The site on this TIGR02391 family protein from Streptomyces poses a problem of mixed chemistry. Its helices present leucine, alanine and tyrosine side chains beside charged ones, so a binder must cover nonpolar surface without stranding polar groups.

Target sequence: MIDEAETAKEGAVPRFAPAQMHPVVWTAAAAHWTTHQYRVAVREASEALTVHWKTKLGRHDVDDTPFWQQTLSSGAPEPGKPKLAWPGDPVAKTIRSMRGGLEPLGKALSYLATGLNLTVRNVTTHTRDELSEQEGMERLAAYSYFARLLDKCEVRRADESASVAGPPEATGHLPVR

Starting design, a 78-residue minibinder: SESEEFQLRLFALLGLLPALRAAADADDDDDDSEDVSEALDFVSSEVEELVESLSPEELSEFAEEYRRVRRYFRELRR

Predicted structure:
């Protein structure tokens, strides 16, 4: 390897560093990525991120697309259906408060989830070309970024005394701590 | 590590902008332009922060990627 013969070759093709990627995304993608299966790596990262959050929120009752739509939608959470909401830093440039609060960023997250998942599907239906390494890097990086935004969200649950005026314990279920 | 984090952010933007386009195109209500605009404002803030953090060398090295980001941005605002 005569690497000292080309002092400028390192700067020609930028590469992101896997160590900087969100661990849920990279752990799912790594084995496929290293075998040049870029489409599969991106799909596995997308699925792993969804499973990760379904597990954290206890939402194995719902398919992946409606999971993201419900979890990132505006409005108050329903019992057993927690939501993720941006933590409400009104001074941040990415938060718009002029329209009655922080819901605009939540809508952006919902749009990102929808769009990212569509890009996984559209690759399989729109072109027979394999996903290039560059395209794969872009999509993985986007999922990593999305995953880090999700990590910053607050989980909001409808858990305040289980709806004080709710039905009596007619179900016979005892609260488990 | 700043250079690696910059690369990751730049590639993330290159992946996010087409995703926003796909979401906007899939919307049956045609033009919830306020929701798309809000998503674009969020992404725009990320682009501005990224550009402000670039050294002249980094901007030169990633000029093509940055140009692609700006092109997507203009197209989404139509």
């Amino acid at each position: 390897m005569i690497d000292e013969a080309e002092t400028a070759k390192e700067g020609a093709v930028p590469r992101f560093a896997p160590a900087q990627m969100h661990p849920v995304v990279w752990t799912a993608a790594a084995a496929h990525w290293t075998t040049h299966q870029y489409r599969v790596a991106v799909r596995e990262a997308s699925e792993a991120l969804t499973v990760h959050w379904k597990t954290k929120l206890g939402r194995h009752d719902v398919d992946d697309t409606p999971f993201w739509q419900q979890t990132l939608s505006s409005g108050a959470p329903e019992p057993g259906k927690p939501k993720l909401a941006w933590p409400g830093d009104p001074v941040a440039k990415t938060i718009r408060s002029m329209r009655g609060g922080l819901e605009p960023l939540g809508k952006a997250l919902s749009y990102l989830a929808t769009g990212l998942n569509l890009t996984v599907r559209n690759v399989t239906t729109h072109t027979r070309d394999e996903l290039s390494e560059q395209e794969g890097m872009e999509r993985l990086a986007a999922y990593s970024y999305f995953a880090r935004l999700l990590d910053k969200c607050e989980v909001r649950r409808a858990d305040e005394s289980a709806s004080v005026a709710g039905p009596p314990e007619a179900t016979g279920h005892l609260p488990v701590r | 590590s700043e250079s690696e984090e910059f690369q990751l952010r730049l590639f993330a933007l290159l992946g996010l902008l087409p995703a926003l386009r796909a979401a906007a195109d899939a919307d049956d209500d045609d033009d919830d332009s306020e929701d798309v605009s809000e998503a674009l404002d969020f992404v725009s803030s990320e682009v501005e922060e990224l550009v402000e953090s670039l050294s002249p060398e980094e901007l030169s090295e990633f000029a093509e990627e940055y140009r692609r980001v700006r092109r997507y941005f203009r197209e989404l605002r139509r």

All structures here were modeled, so every effect on binding is a prediction, with no measurement behind it.

At the start, binder helix 1 lay against the target's Y111 to L118 and M137 to Y145 stretches. Helix 2 touched target residues including P104, A108 and Y111, and helix 3 supplied a salt bridge to target E138. Each trial edited the current lead, initially this design, and edits were carried forward only where stated.

## Trial 1: positions 4 and 39

E4L with A39W scored below the starting design. In helix 1, position 4 traded target A17 for F16. In helix 2, A39 had rested on target A108 and Y111, whereas tryptophan kept only A108. Binder F42 also lost A108, and binder E46 lost its hydrogen bond to target Y145. The large indole may have displaced helix 2, though E4L could have contributed.

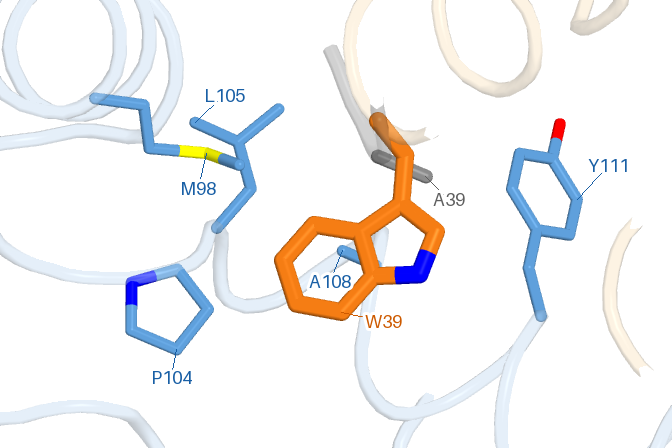
A39W near target A108 and Y111, with the old side chain gray, the new one orange and target residues blue. In every panel, a dashed line is a polar contact in that particular model; some don't hold up in repeat predictions, and the text doesn't count them.

## Trial 2: positions 39, 61 and 68

The combination of A39F, E61A and R68W was predicted to be severely damaging, and no reliable binding arrangement emerged. Phenylalanine added a ring where alanine had met target A108 and Y111, while R68W removed the charge paired with target E138. Binder E61 had no consistent partner. Crowding or the lost salt bridge could each be responsible.

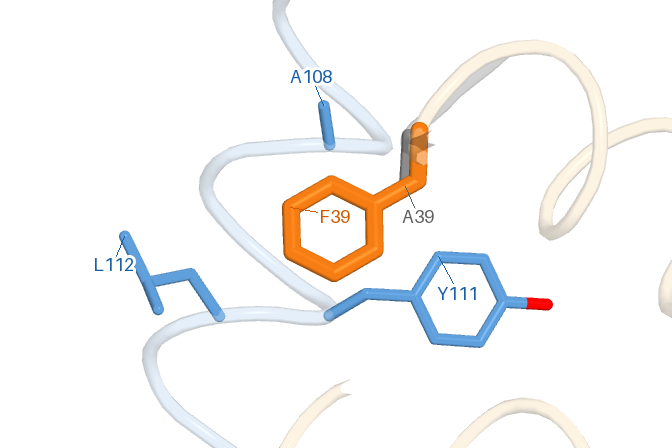
A39F with target A108, Y111 and L112.

## Trial 3: positions 23, 65 and 68

A23Q, E65D and R68I together scored far below the current lead. The model could not place this variant with confidence, leaving only the old contacts as clues. A23, in helix 1, had touched target T114, and E65 had no regular contact. Isoleucine at 68 could not preserve the salt bridge to target E138, a possible liability shared with trial 2.

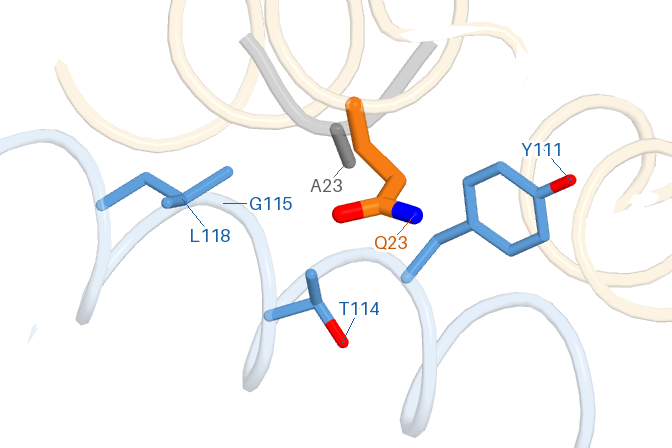
A23Q laid onto the earlier design's pose, near target Y111, T114, G115 and L118.

## Trial 4: positions 11, 38 and 41

With F11G, E38A and D41R, the design was expected to be a much weaker binder. Its position on the target was uncertain. Glycine removed the ring that had covered target M137 and may have loosened helix 1, since glycine favors backbone flexibility. E38A gave up a salt bridge to target R99, and D41R reversed a charge with no stable partner.

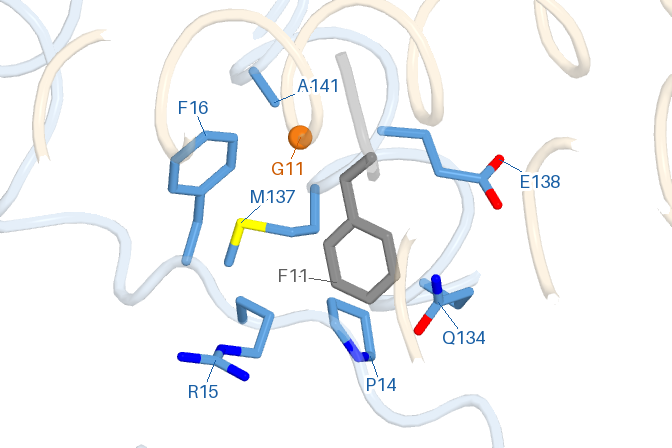
F11G near target Q134, M137, E138 and A141.

## Trial 5: positions 16 and 52

L16I plus E52W was predicted to be highly damaging and gave no dependable pose. L16, in helix 1, had nestled among target L116, A142 and Y145. Isoleucine is equally large but branches nearer the backbone, which may have altered the fit. E52 had made no lasting contact, yet a bulky aromatic replacement could also have mattered.

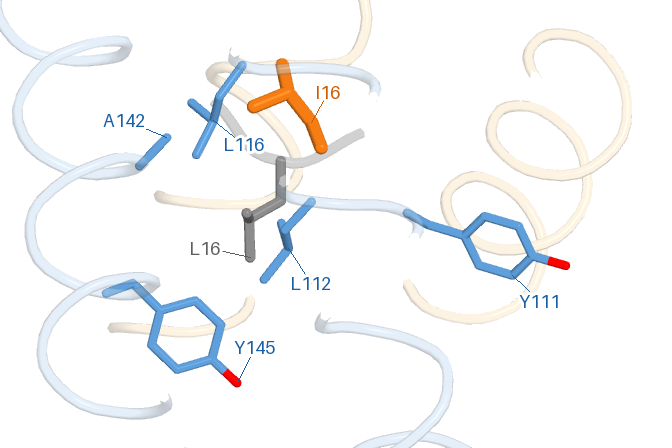
L16I beside target L116, A142 and Y145.

## Trial 6: positions 16 and 45

L16V and S45G scored above the starting design, and this variant became the current lead. Valine retained target A142 and Y145 and exchanged L116 for L112, while binder Q7 gained target F16. Position 45, in helix 2, stayed out of steady contact. Valine branches like isoleucine, so branching alone could not explain trial 5. Neither edit could be credited separately.

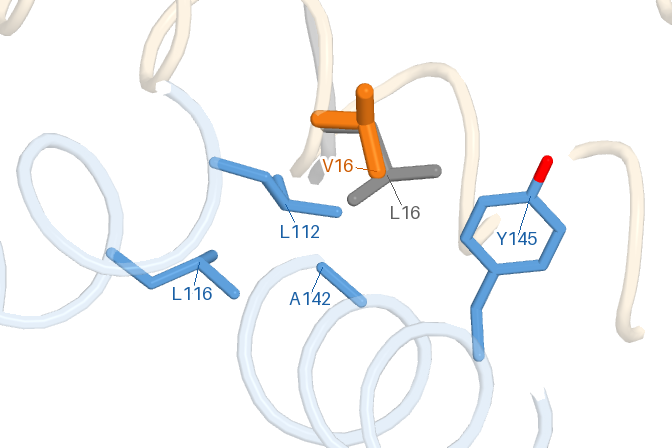
L16V among target L112, L116, A142 and Y145.

## Trial 7: positions 8 and 16

Pairing L8W with V16L gave a design that scored far below the current lead. In helix 1, tryptophan kept leucine's contacts with target Q20, M21 and A141, adding F16 and a hydrogen bond to Q20. L16 returned from target L112 to L116. However, binder Q7 and F11 both lost target F16, including Q7's hydrogen bond to its backbone. These exchanges did not readily explain so large a drop.

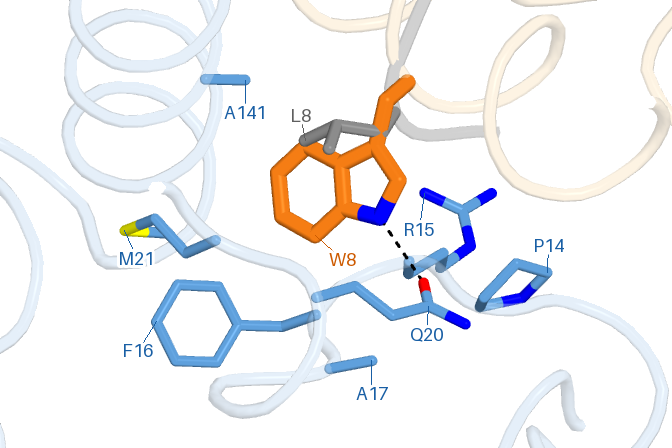
L8W near target F16, Q20, M21 and A141.

## Trial 8: positions 9, 16 and 37

A much weaker binder was expected from R9E, V16L and S37Q, which yielded no trustworthy complex. Neither R9 in helix 1 nor S37 in helix 2 had consistently touched the target. V16 had met target L112, A142 and Y145, but leucine had already fitted there in the starting design. The contacts left this result unexplained.

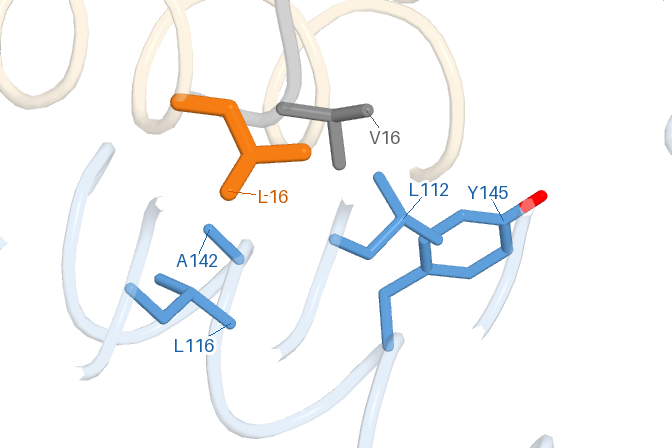
V16L with target L112, L116, A142 and Y145.

## Trial 9: positions 8, 36 and 38

L8W, V36K and E38A were predicted to be advantageous together, and all were carried forward. Tryptophan again added target F16 to Q20, M21 and A141. In helix 2, K36 kept valine's contact with target Y111. E38 had no steady partner in the current lead, whereas A38 settled against target P104, K107 and A108.

Target Y111 also gained contact with binder A39 and a hydrogen bond to the backbone of binder A24, although binder Q7 lost target R15 and F16. The small A38 may have let helix 2 sit closer. L8W had also appeared in trial 7, so its value remained uncertain.

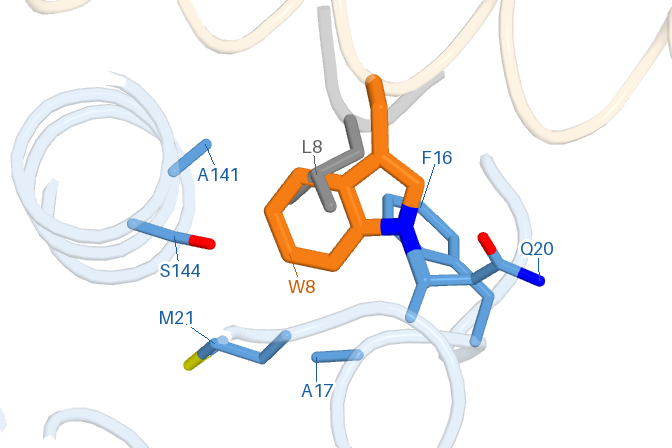
L8W with target F16, Q20, M21, A141 and S144.

## Trial 10: positions 11 and 39

F11H with A39G scored well below the current lead, a large setback. F11 had only grazed target Q134, E138 and A141, and histidine formed a hydrogen bond to Q134. Glycine at 39 lost target Y111 and scarcely reached A108. The new polar contact apparently could not offset the loss of nonpolar surface or a more flexible helix 2.

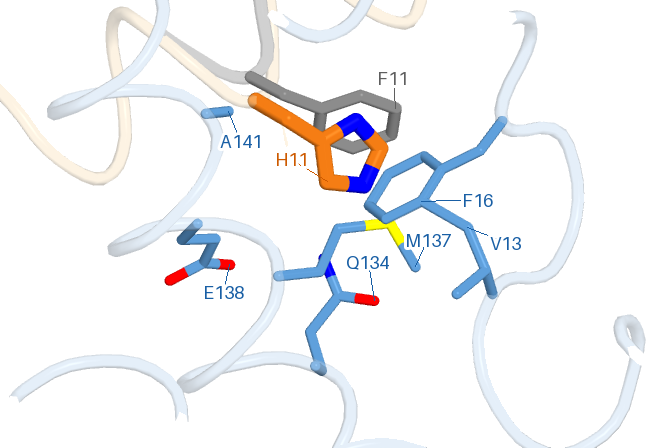
F11H near target Q134, M137, E138 and A141.

## Trial 11: positions 9, 16 and 32

The variant carrying R9E, V16L and D32F was expected to be a weaker binder. V16 had touched target L112 and A142, while leucine met L116, A142 and Y145. Binder F42 gained target L112. Position 9 and loop position 32 had no persistent contacts before or after, so the interface offered no clear reason for the decline.

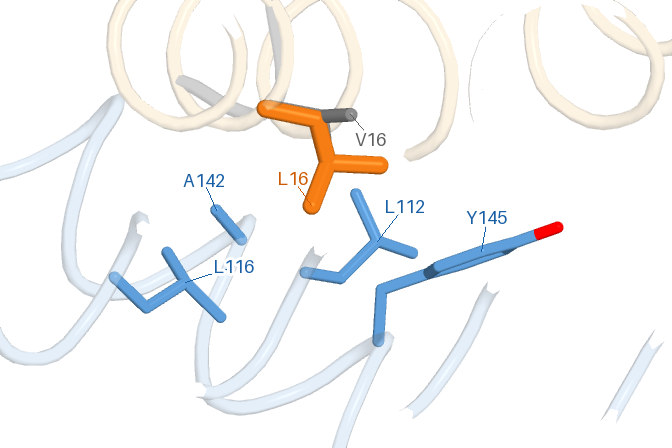
V16L beside target L112, L116, A142 and Y145.

## Trial 12: positions 7, 36 and 46

Q7K, K36L and E46M were predicted to be very damaging as a set. The binder shifted: position 7 lost its faint contact with target P14, and position 36 moved from target Y111 to G115 and L118. In helix 2, E46 had touched target T94 and hydrogen-bonded to Y145, while methionine merely lay against I95 and Y145.

Binder L20, A24 and A38 also lost their links to target L112, Y111 and A108, respectively. The glutamate's hydrogen bond may have helped fix the binder's orientation.

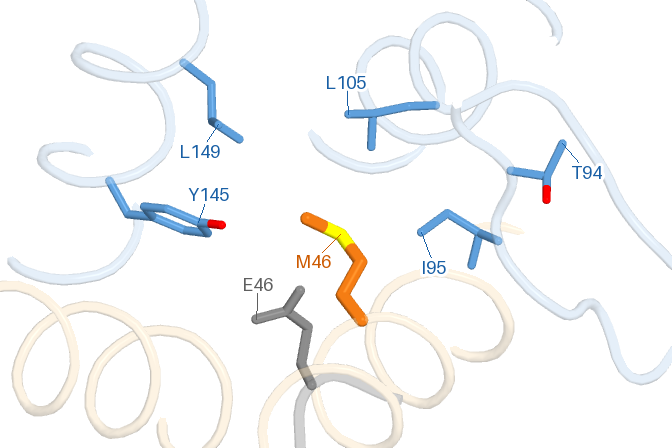
E46M near target T94, I95 and Y145.

## Trial 13: positions 20, 23 and 35

L20Y, A23K and D35I scored below the current lead. In helix 1, tyrosine kept target Y111 and L112 and added a hydrogen bond to the A108 backbone, while K23 extended beyond Y111 to T114 and L118. Helix 2 fared differently: position 35 kept target Y111 but lost K107, binder K36 and A39 lost Y111, and binder A38 lost A108. The bulkier side chains may have wedged that helix away.

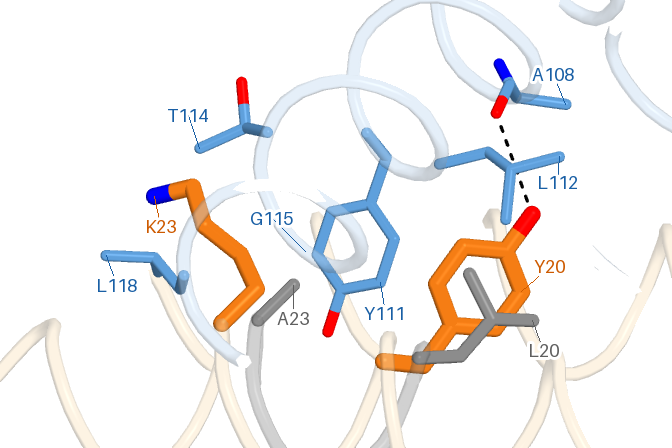
A23K and L20Y around target A108, Y111, L112, T114 and L118.

## Trial 14: positions 16, 35 and 42

V16L, D35A and F42L gave what was expected to be a stronger binder, which became the current lead. L16 kept target L112 and A142 and added Y145, and A35 preserved aspartate's contacts with target K107 and Y111. In helix 2, F42 had spanned target T94, M98, L105, A108, Y145 and L149, whereas leucine touched only M98 and L105.

Binder F11, A22 and D32 gained target Q134, L118 and Y111, respectively, while binder A12 lost Y145. Since V16L had previously accompanied declines, the smaller side chains at 35 and 42 may have let the helices settle differently, but no edit was isolated.

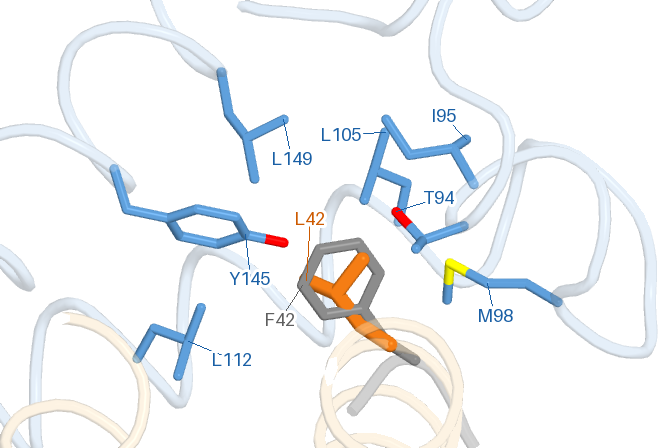
F42L among target T94, M98, L105, Y145 and L149.

## Trial 15: positions 19, 20 and 41

Together, A19S, L20Y and D41E were predicted to be damaging. In helix 1, serine kept target G115 and L116 and hydrogen-bonded to the L116 backbone, and Y20 retained Y111 and L112. E41 added target S97 to M98. Binder L16 gained target F146, binder A39 gained L112, and binder A22 traded L118 for G115. These contacts did not explain the result, though burying new hydroxyl groups can carry a cost.

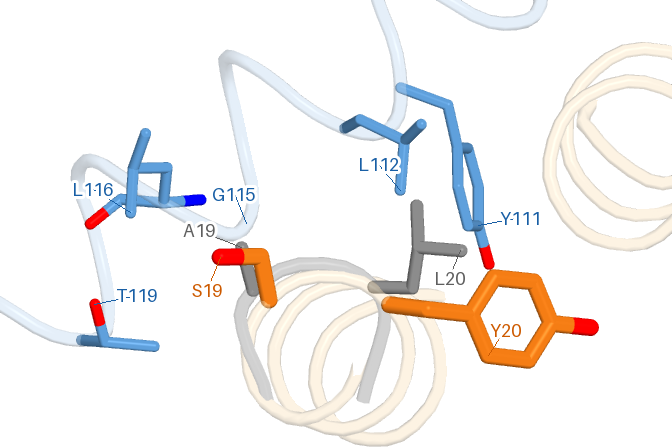
A19S and L20Y near target Y111, L112, G115 and L116.

## Trial 16: positions 23, 32 and 39

A23S, D32I and A39R scored far below the current lead, with no credible pose. All the original side chains had touched target Y111, and A39 had also met A108. A long, charged arginine plausibly suited that close, largely nonpolar spot poorly, although the other edits may have shared responsibility.

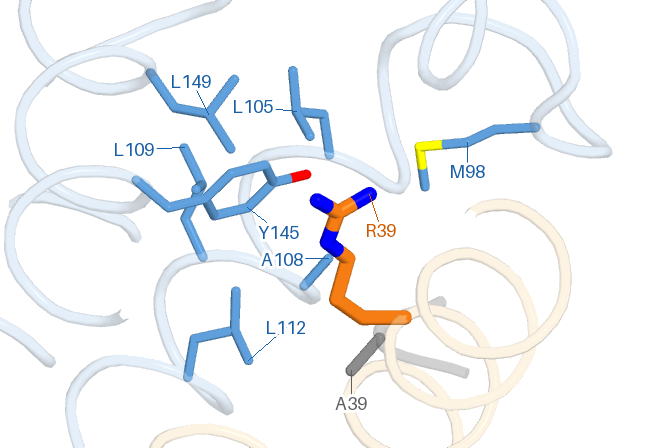
A39R laid onto the earlier design's pose, near target L105, A108, L112 and Y145.

## What the predictions favored

The best design came from trial 14. It scored far above the start and had a confidently modeled interface. It carried L8W, D35A, V36K, E38A, F42L and S45G, with position 16 back at leucine.

Final sequence: SESEEFQWRLFALLGLLPALRAAADADDDDDDSEAKSAALDLVSGEVEELVESLSPEELSEFAEEYRRVRRYFRELRR

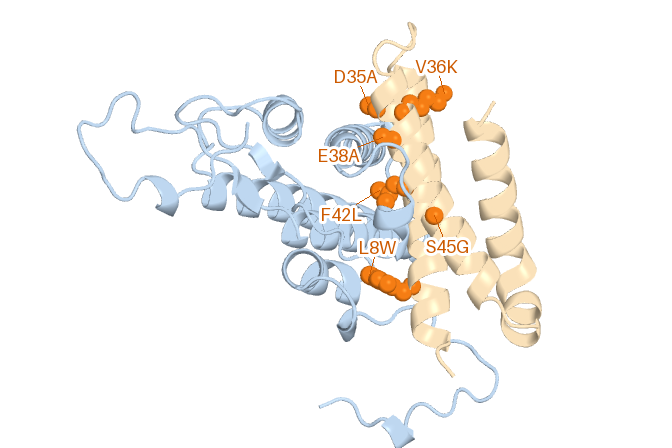
The final complex, with the target pale blue, the binder pale orange and side chains that differ from the start as orange spheres.

The predictions favored a nonpolar face on helix 1. Binder W8 covered target M21, A141 and S144, F11 lay over M137, and L20 met Y111 and L112. Position 16 accommodated leucine or valine against target L112 and A142, depending on the accompanying edits.

Small side chains were favored along the target's P104 to L118 stretch, with alanines at binder 19, 23, 35, 38 and 39 and a modest leucine at 42. Target Y111 was a hub, touched by both helices and the loop between them. Polar partners completed the interface: binder E46 hydrogen-bonded to target T94 and Y145, binder E65 to Q134, and binder E34, E49 and R68 formed salt bridges with target K107, K93 and E138, respectively.

Because edits always came in groups, the cautions apply to combinations. The predictions disfavored every variant that replaced binder A39, A23 or F11, put tyrosine at 20, or removed the polar side chain of E46 or R68. They favored keeping both helices closely seated over adding bulk or an extra hydrogen bond.